Engineer: The target is a bacterial response regulator with CheY-like receiver, AAA-type ATPase and DNA-binding domains. Its sequence, possibly just one domain, is: MMENKKILIVDDEPPILRLLSQVFTKAGYEVFTAENARDALKIIEENNIMVMFFDLNMPVMNGMELCKRVKSIKPMSIIYAITGYASLFELSECLDVGFEDYFKKPVNVSTLLKTAESAFEKVNRWKKM

The starting minibinder, 63 residues long, is: QSSDEEELEDELIELVLELARRDGKKARRVLKEWKKEIKKARDPDERRAIIEKYIRKARRELQ

Where do they meet?

Analyst: Along the target's Ala86 to Lys104; every lower number we discuss belongs to the binder. The binder's first two helices cover a hydrophobic patch of Leu88, Phe89, Leu91 and Tyr102, while Arg21 pairs with Asp101 and Lys35 hydrogen-bonds to Ser92. All structures and outcomes here are model predictions rather than experimental findings.

Engineer: How do isoleucine in place of Leu17 and histidine in place of Lys32 affect the bound state?

Analyst: It is predicted to be stabilised, and this variant becomes the parent sequence. Ile17, on helix 1, keeps leucine's contacts with Leu91 and Tyr102, while neither residue at 32 steadily touches the target. Arg21 gains packing against Asp101, but Ile13 leaves Leu91 and Tyr102, so the contacts don't clearly explain the gain.

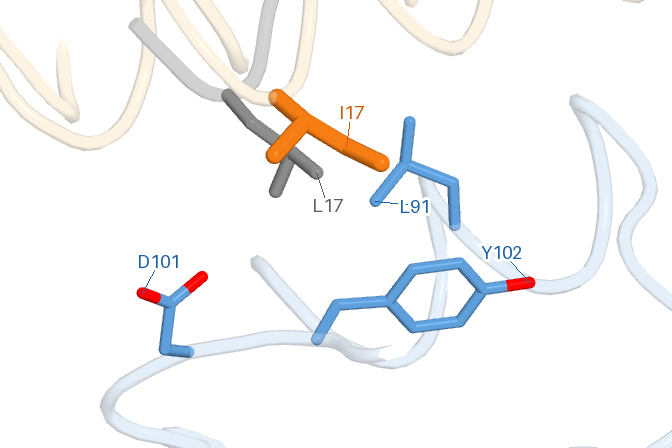
Isoleucine (orange) in place of Leu17 (gray), with target Leu91, Asp101 and Tyr102 (blue). Throughout, dashed lines are the polar contacts of just the one model drawn; the text goes by what most predictions agree on, which may be fewer bonds.

Engineer: Would tyrosine in place of Val16 and leucine in place of Lys35 outcompete the parent sequence?

Analyst: No, the variant is predicted to lose heavily, with no reliable binding arrangement. Tyrosine may be too bulky where valine meets Leu91, and leucine cannot keep the hydrogen bond to Ser92.

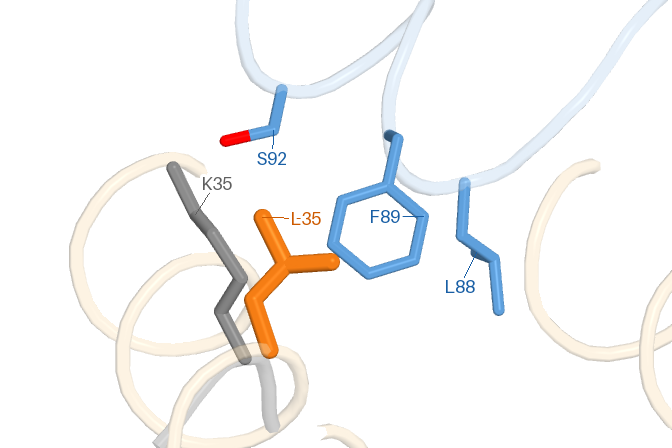
Leucine in place of Lys35, overlaid on the earlier pose, with target Leu88, Phe89 and Ser92.

Engineer: Do lysine in place of Ile13 and serine in place of Arg21 help or hurt?

Analyst: They hurt badly in the prediction, which finds no convincing complex. Lysine brings charge where isoleucine lies against Ala86, Ser87 and Leu88, and serine cannot form the Asp101 salt bridge. Either could be responsible.

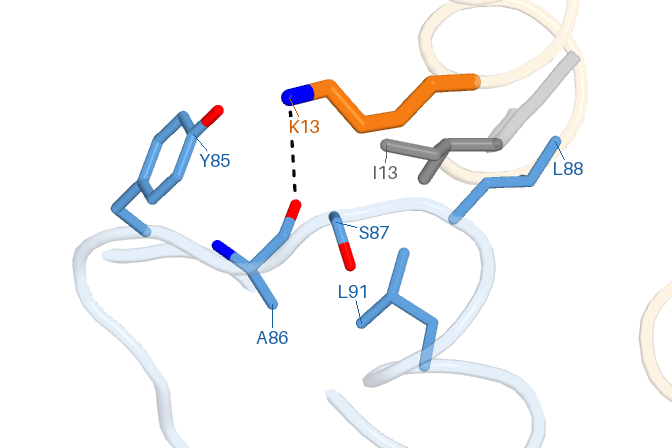
Lysine in place of Ile13, with target Ala86, Ser87, Leu88 and Leu91.

Engineer: What do leucine in place of Glu9 and leucine in place of Trp34 do to the bound state?

Analyst: It is computed to be greatly destabilised, its geometry uncertain. Glu9's hydrogen bond to the Leu88 backbone becomes impossible, and leucine probably covers Leu88 and Phe89 less well than the broad tryptophan ring on helix 2.

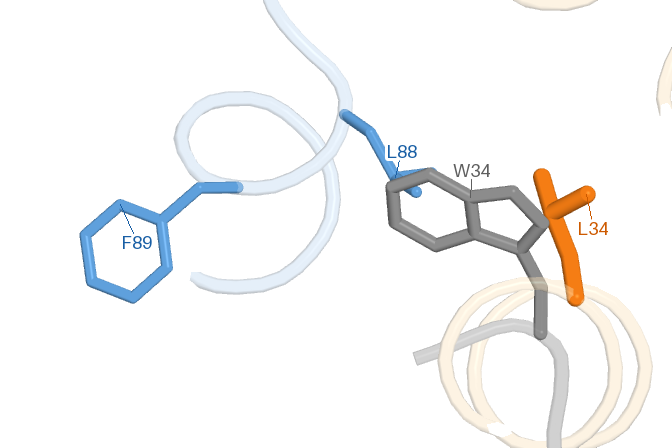
Leucine in place of Trp34, with target Leu88 and Phe89.

Engineer: Would aspartate in place of Glu14 and tyrosine in place of Ile17 beat the parent sequence?

Analyst: No, the variant is expected to lose by far, and cannot be confidently placed. Tyrosine may crowd Leu91 and Tyr102, and the shorter acid might alter the salt bridge to Lys104; their effects aren't separated here.

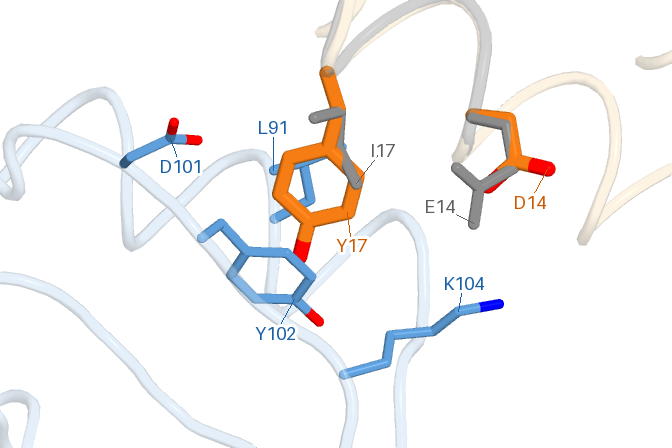
Tyrosine in place of Ile17 and aspartate in place of Glu14, overlaid on the earlier pose, with target Leu91, Tyr102 and Lys104.

Engineer: Lysine in place of Arg21, tyrosine in place of Leu31: help or hurt?

Analyst: They are predicted to hurt severely, leaving no trustworthy pose. Leu31, on helix 2, rests against Leu91 and Ser92, where a ring may not fit. Lysine keeps the charge facing Asp101 but lacks arginine's forked hydrogen-bonding group.

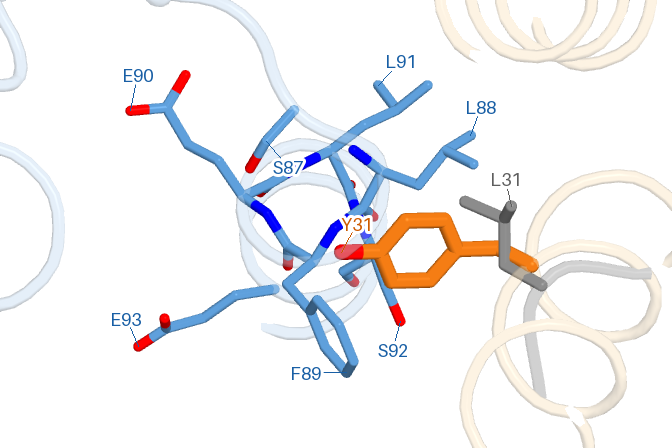
Tyrosine in place of Leu31, overlaid on the earlier pose, with target Leu88, Leu91 and Ser92.

Engineer: How would you characterise the impact of lysine in place of Gly24 and arginine in place of Glu52?

Analyst: The modelled bound state is stabilised, and both mutations join the parent sequence. Glycine has no steady contact, whereas Lys24 reaches from helix 2 to the target's loop, touching Glu100 and hydrogen-bonding to its backbone. That is a plausible cause, though position 52, on helix 3 and off the interface, could contribute indirectly.

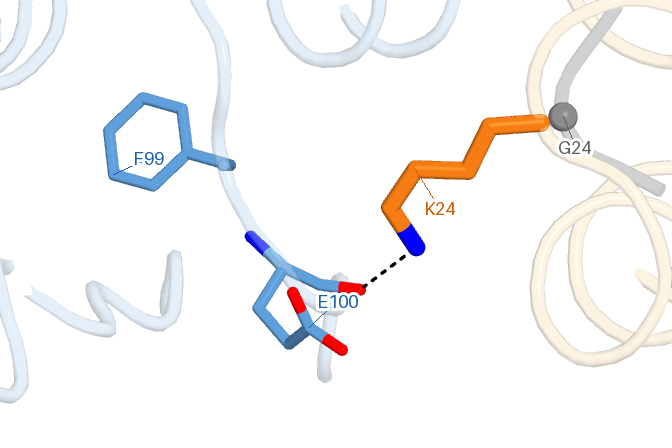
Lysine in place of Gly24, with target Phe99 and Glu100.

Engineer: Would phenylalanine in place of both Trp34 and Lys35 outcompete the parent sequence?

Analyst: No, it is predicted to lose. Phe34 keeps Leu88 but gives up Phe89. Phe35 touches both, yet cannot hydrogen-bond to Ser92, and the bonds from Glu9 to Leu88 and His32 to Asp96 also go. The new packing apparently doesn't repay those losses.

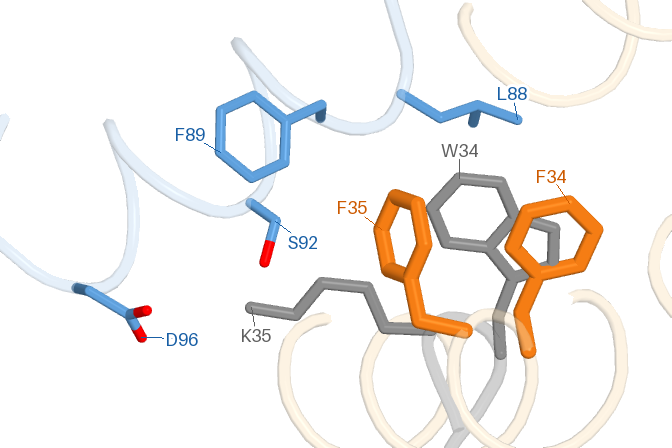
Phenylalanine in place of Lys35 and Trp34, with target Leu88, Phe89, Ser92 and Asp96.

Engineer: Do tyrosine in place of Val16 and leucine in place of Arg28 help or hurt?

Analyst: They hurt greatly, by prediction. Leu28 keeps Leu95 and adds Ser92 and Asp96, but Tyr16 shifts from Leu91 to Leu88, Glu9 loses Leu88, and Lys24 stops packing against Glu100. Both Tyr16 variants fare poorly, suggesting limited room there.

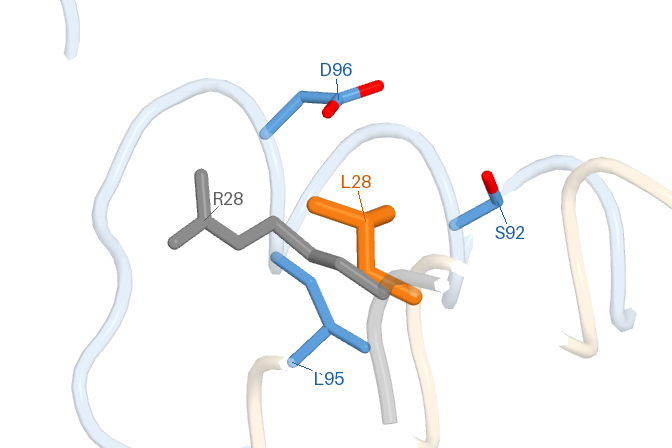
Leucine in place of Arg28, with target Ser92, Leu95 and Asp96.

Engineer: How does the bound state respond to glutamine in place of Lys24 and valine in place of Trp34?

Analyst: It is predicted to be strongly destabilised. Gln24 trades Glu100 for Leu95, Val34 reaches Leu88 but not Phe89, and His32 loses its bond to Asp96. Further contacts with Leu95, from Ala20 and Arg28, seem insufficient compensation.

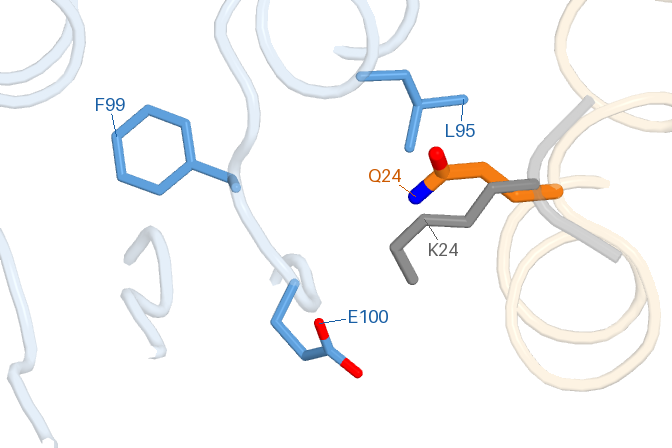
Glutamine in place of Lys24, with target Leu95, Phe99 and Glu100.

Engineer: Would leucine in place of Ile13 and aspartate in place of Glu14 outcompete the parent sequence?

Analyst: Yes, the variant is predicted to win, and becomes the parent sequence. Leu13 retains Ala86, Ser87 and Leu88 and adds Leu91. Asp14 forms a salt bridge with Lys104, which Glu14 by now only grazes. Ala20 and Leu31 gain packing too, although Glu9 loses its hydrogen bond. Either mutation may carry the gain, and Tyr17 now looks the likelier culprit in the earlier Asp14 variant.

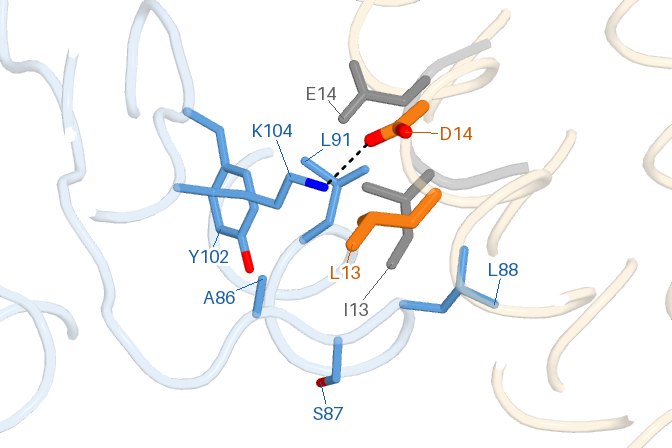
Leucine in place of Ile13 and aspartate in place of Glu14, with target Ala86, Leu88, Leu91 and Lys104.

Engineer: Leucine in place of Glu9, tryptophan in place of Leu13: help or hurt?

Analyst: They are computed to hurt badly. Leu9 hardly reaches Leu88, while Trp13 spreads to Tyr102 and Lys104 and hydrogen-bonds to the Ala86 backbone. Farther along, Ala20 loses Leu95 and Lys24 loses Glu100. The large ring may gain local contacts at the expense of the overall fit.

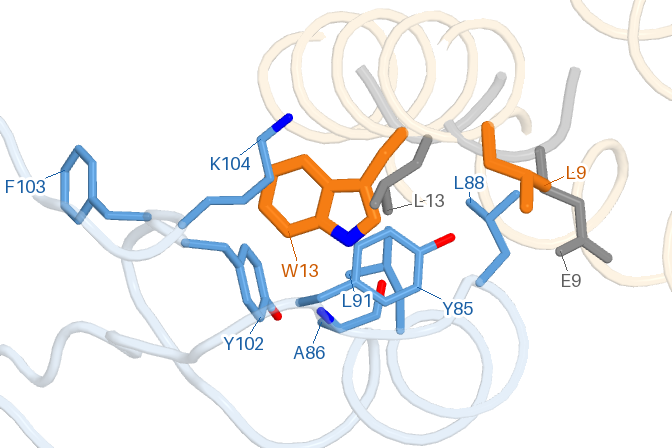
Tryptophan in place of Leu13 and leucine in place of Glu9, with target Ala86, Leu88, Tyr102 and Lys104.

Engineer: What is the impact of valine in place of Leu12 and glutamate in place of Leu13?

Analyst: The predicted bound state is destabilised. Val12 still touches Leu88. Glu13 loses Leu91 and, along with Asp10, pairs with Lys104, while Arg28 loses its salt bridge to Asp96. New charge pairs may be a poor exchange for hydrophobic packing here.

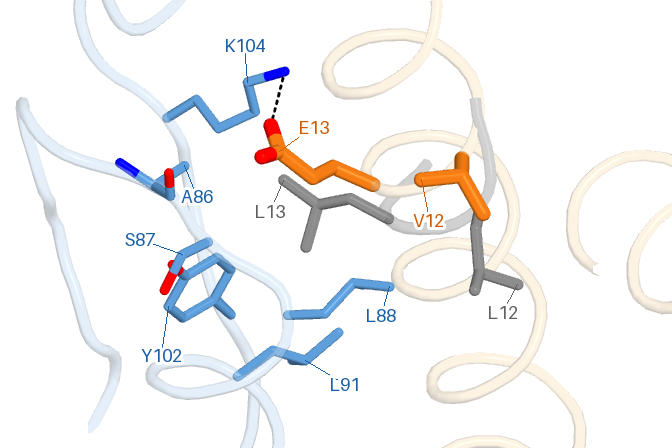
Glutamate in place of Leu13 and valine in place of Leu12, with target Leu88, Leu91 and Lys104.

Engineer: Would serine in place of Lys24 and methionine in place of Lys35 beat the parent sequence?

Analyst: No, the variant is expected to fall far behind. Ser24 loses every Glu100 contact, including a salt bridge. Met35 still lies against Phe89 and Ser92, but without the hydrogen bond. The charged tip of one or both lysines probably matters.

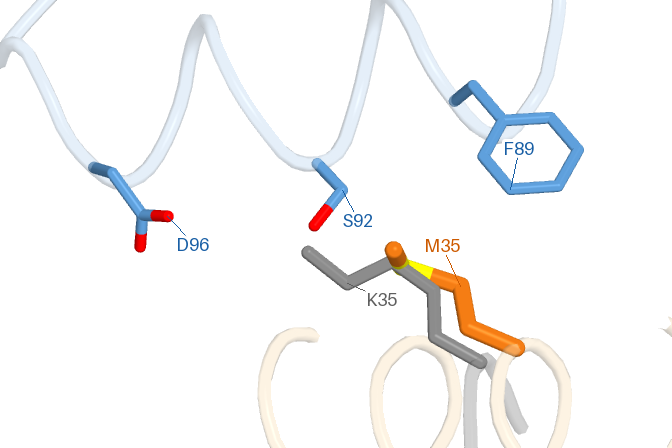
Methionine in place of Lys35, with target Phe89, Ser92 and Asp96.

Engineer: Does leucine in place of both Arg28 and Ile38 help or hurt?

Analyst: It hurts, the prediction says. Leu38 sits against Phe89, which isoleucine only brushes, and Leu28 keeps Leu95. But the Asp96 salt bridge disappears and Lys35 stops packing against Ser92, which may outweigh the gains.

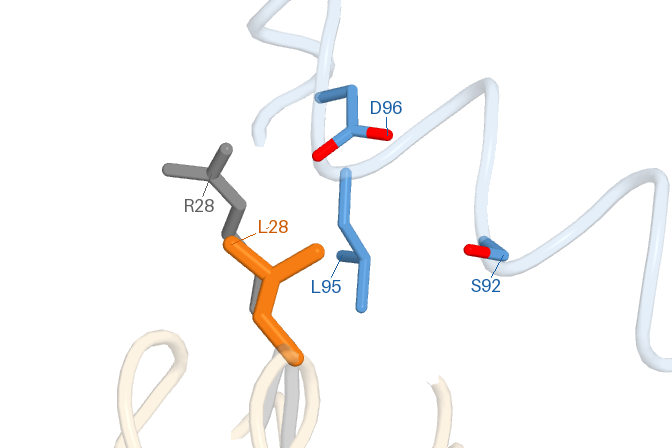
Leucine in place of Arg28, with target Ser92, Leu95 and Asp96.

Engineer: How do valine in place of Ile17 and glutamate in place of Leu31 affect the bound state?

Analyst: It is predicted to be sharply destabilised, with no dependable pose. Glutamate would probably bury a charge against Leu88 and Leu91, which is costly, and valine offers less surface to Leu91 and Tyr102.

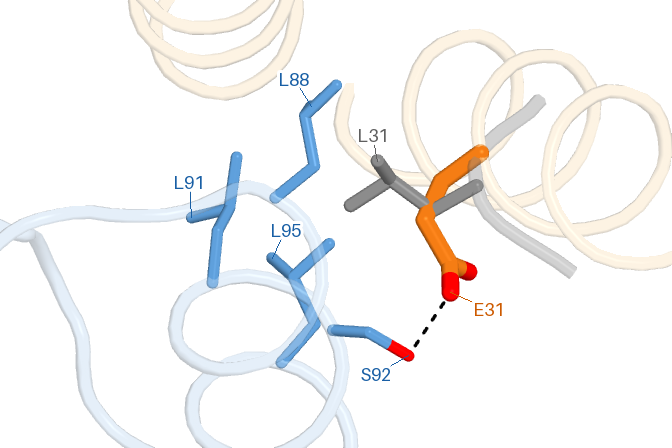
Glutamate in place of Leu31, with target Leu88, Leu91, Ser92 and Leu95.

Engineer: Would proline in place of Leu12 and serine in place of Leu31 outcompete the parent sequence?

Analyst: No, a heavy loss is predicted, and the binder's placement is unresolved. Both mutations remove leucines that touch Leu88. Proline may also distort helix 1, while small, polar serine likely leaves the patch poorly covered.

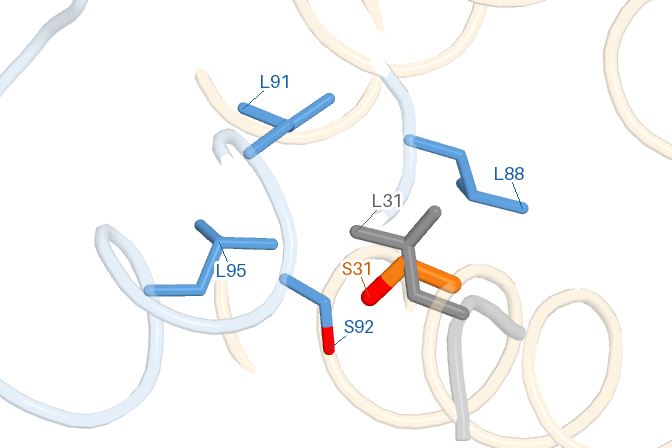
Serine in place of Leu31, with target Leu88, Leu91, Ser92 and Leu95.

Engineer: Do serine in place of Arg21 and leucine in place of Ile38 help or hurt?

Analyst: They are modelled to hurt greatly. Ser21 hydrogen-bonds to Asp101 but loses arginine's salt bridge and its bond to the Tyr102 backbone. Leu38 again meets Phe89, while Ile17 loses Leu91 and Arg28 its salt bridge. Every variant replacing Arg21 fares badly, suggesting it matters, though none changes it alone.

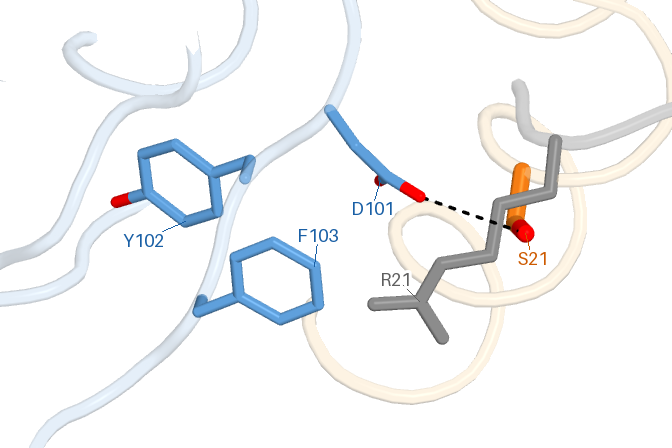
Serine in place of Arg21, with target Asp101, Tyr102 and Phe103.

Engineer: Which design comes out best?

Analyst: The one carrying Leu13, Asp14, Ile17, Lys24, His32 and Arg52. It is predicted to be far better than the start, with a confidently modelled interface: QSSDEEELEDELLDLVIELARRDKKKARRVLHEWKKEIKKARDPDERRAIIRKYIRKARRELQ

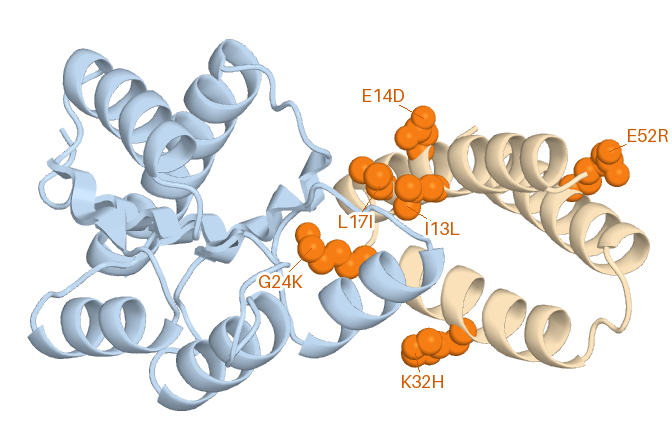
The final complex, target pale blue and binder pale orange, with side chains that differ from the start as orange spheres.

Engineer: What does this target want from a binder?

Analyst: The predictions favor a closely fitted hydrophobic centre, though paired mutations make each position's role an inference. Aliphatic Leu12, Leu13, Val16, Ile17 and Leu31 cover the target's Leu88, Leu91 and Tyr102, while Trp34's large ring spans Leu88 and Phe89.

Around that centre, they favor complementary polar groups: long, positive Arg21, Lys24 and Arg28 for the target's Asp101, Glu100 and Asp96 respectively, an acid at 14 for Lys104, and hydrogen bonds from His32 to Asp96 and Lys35 to Ser92.

They disfavor aromatic bulk at 13, 16, 17 and 31, charge at 13 or 31, serine at 31, proline at 12, smaller residues at 34, and trading the positive side chains at the rim for short or hydrophobic ones, even when new contacts appear elsewhere.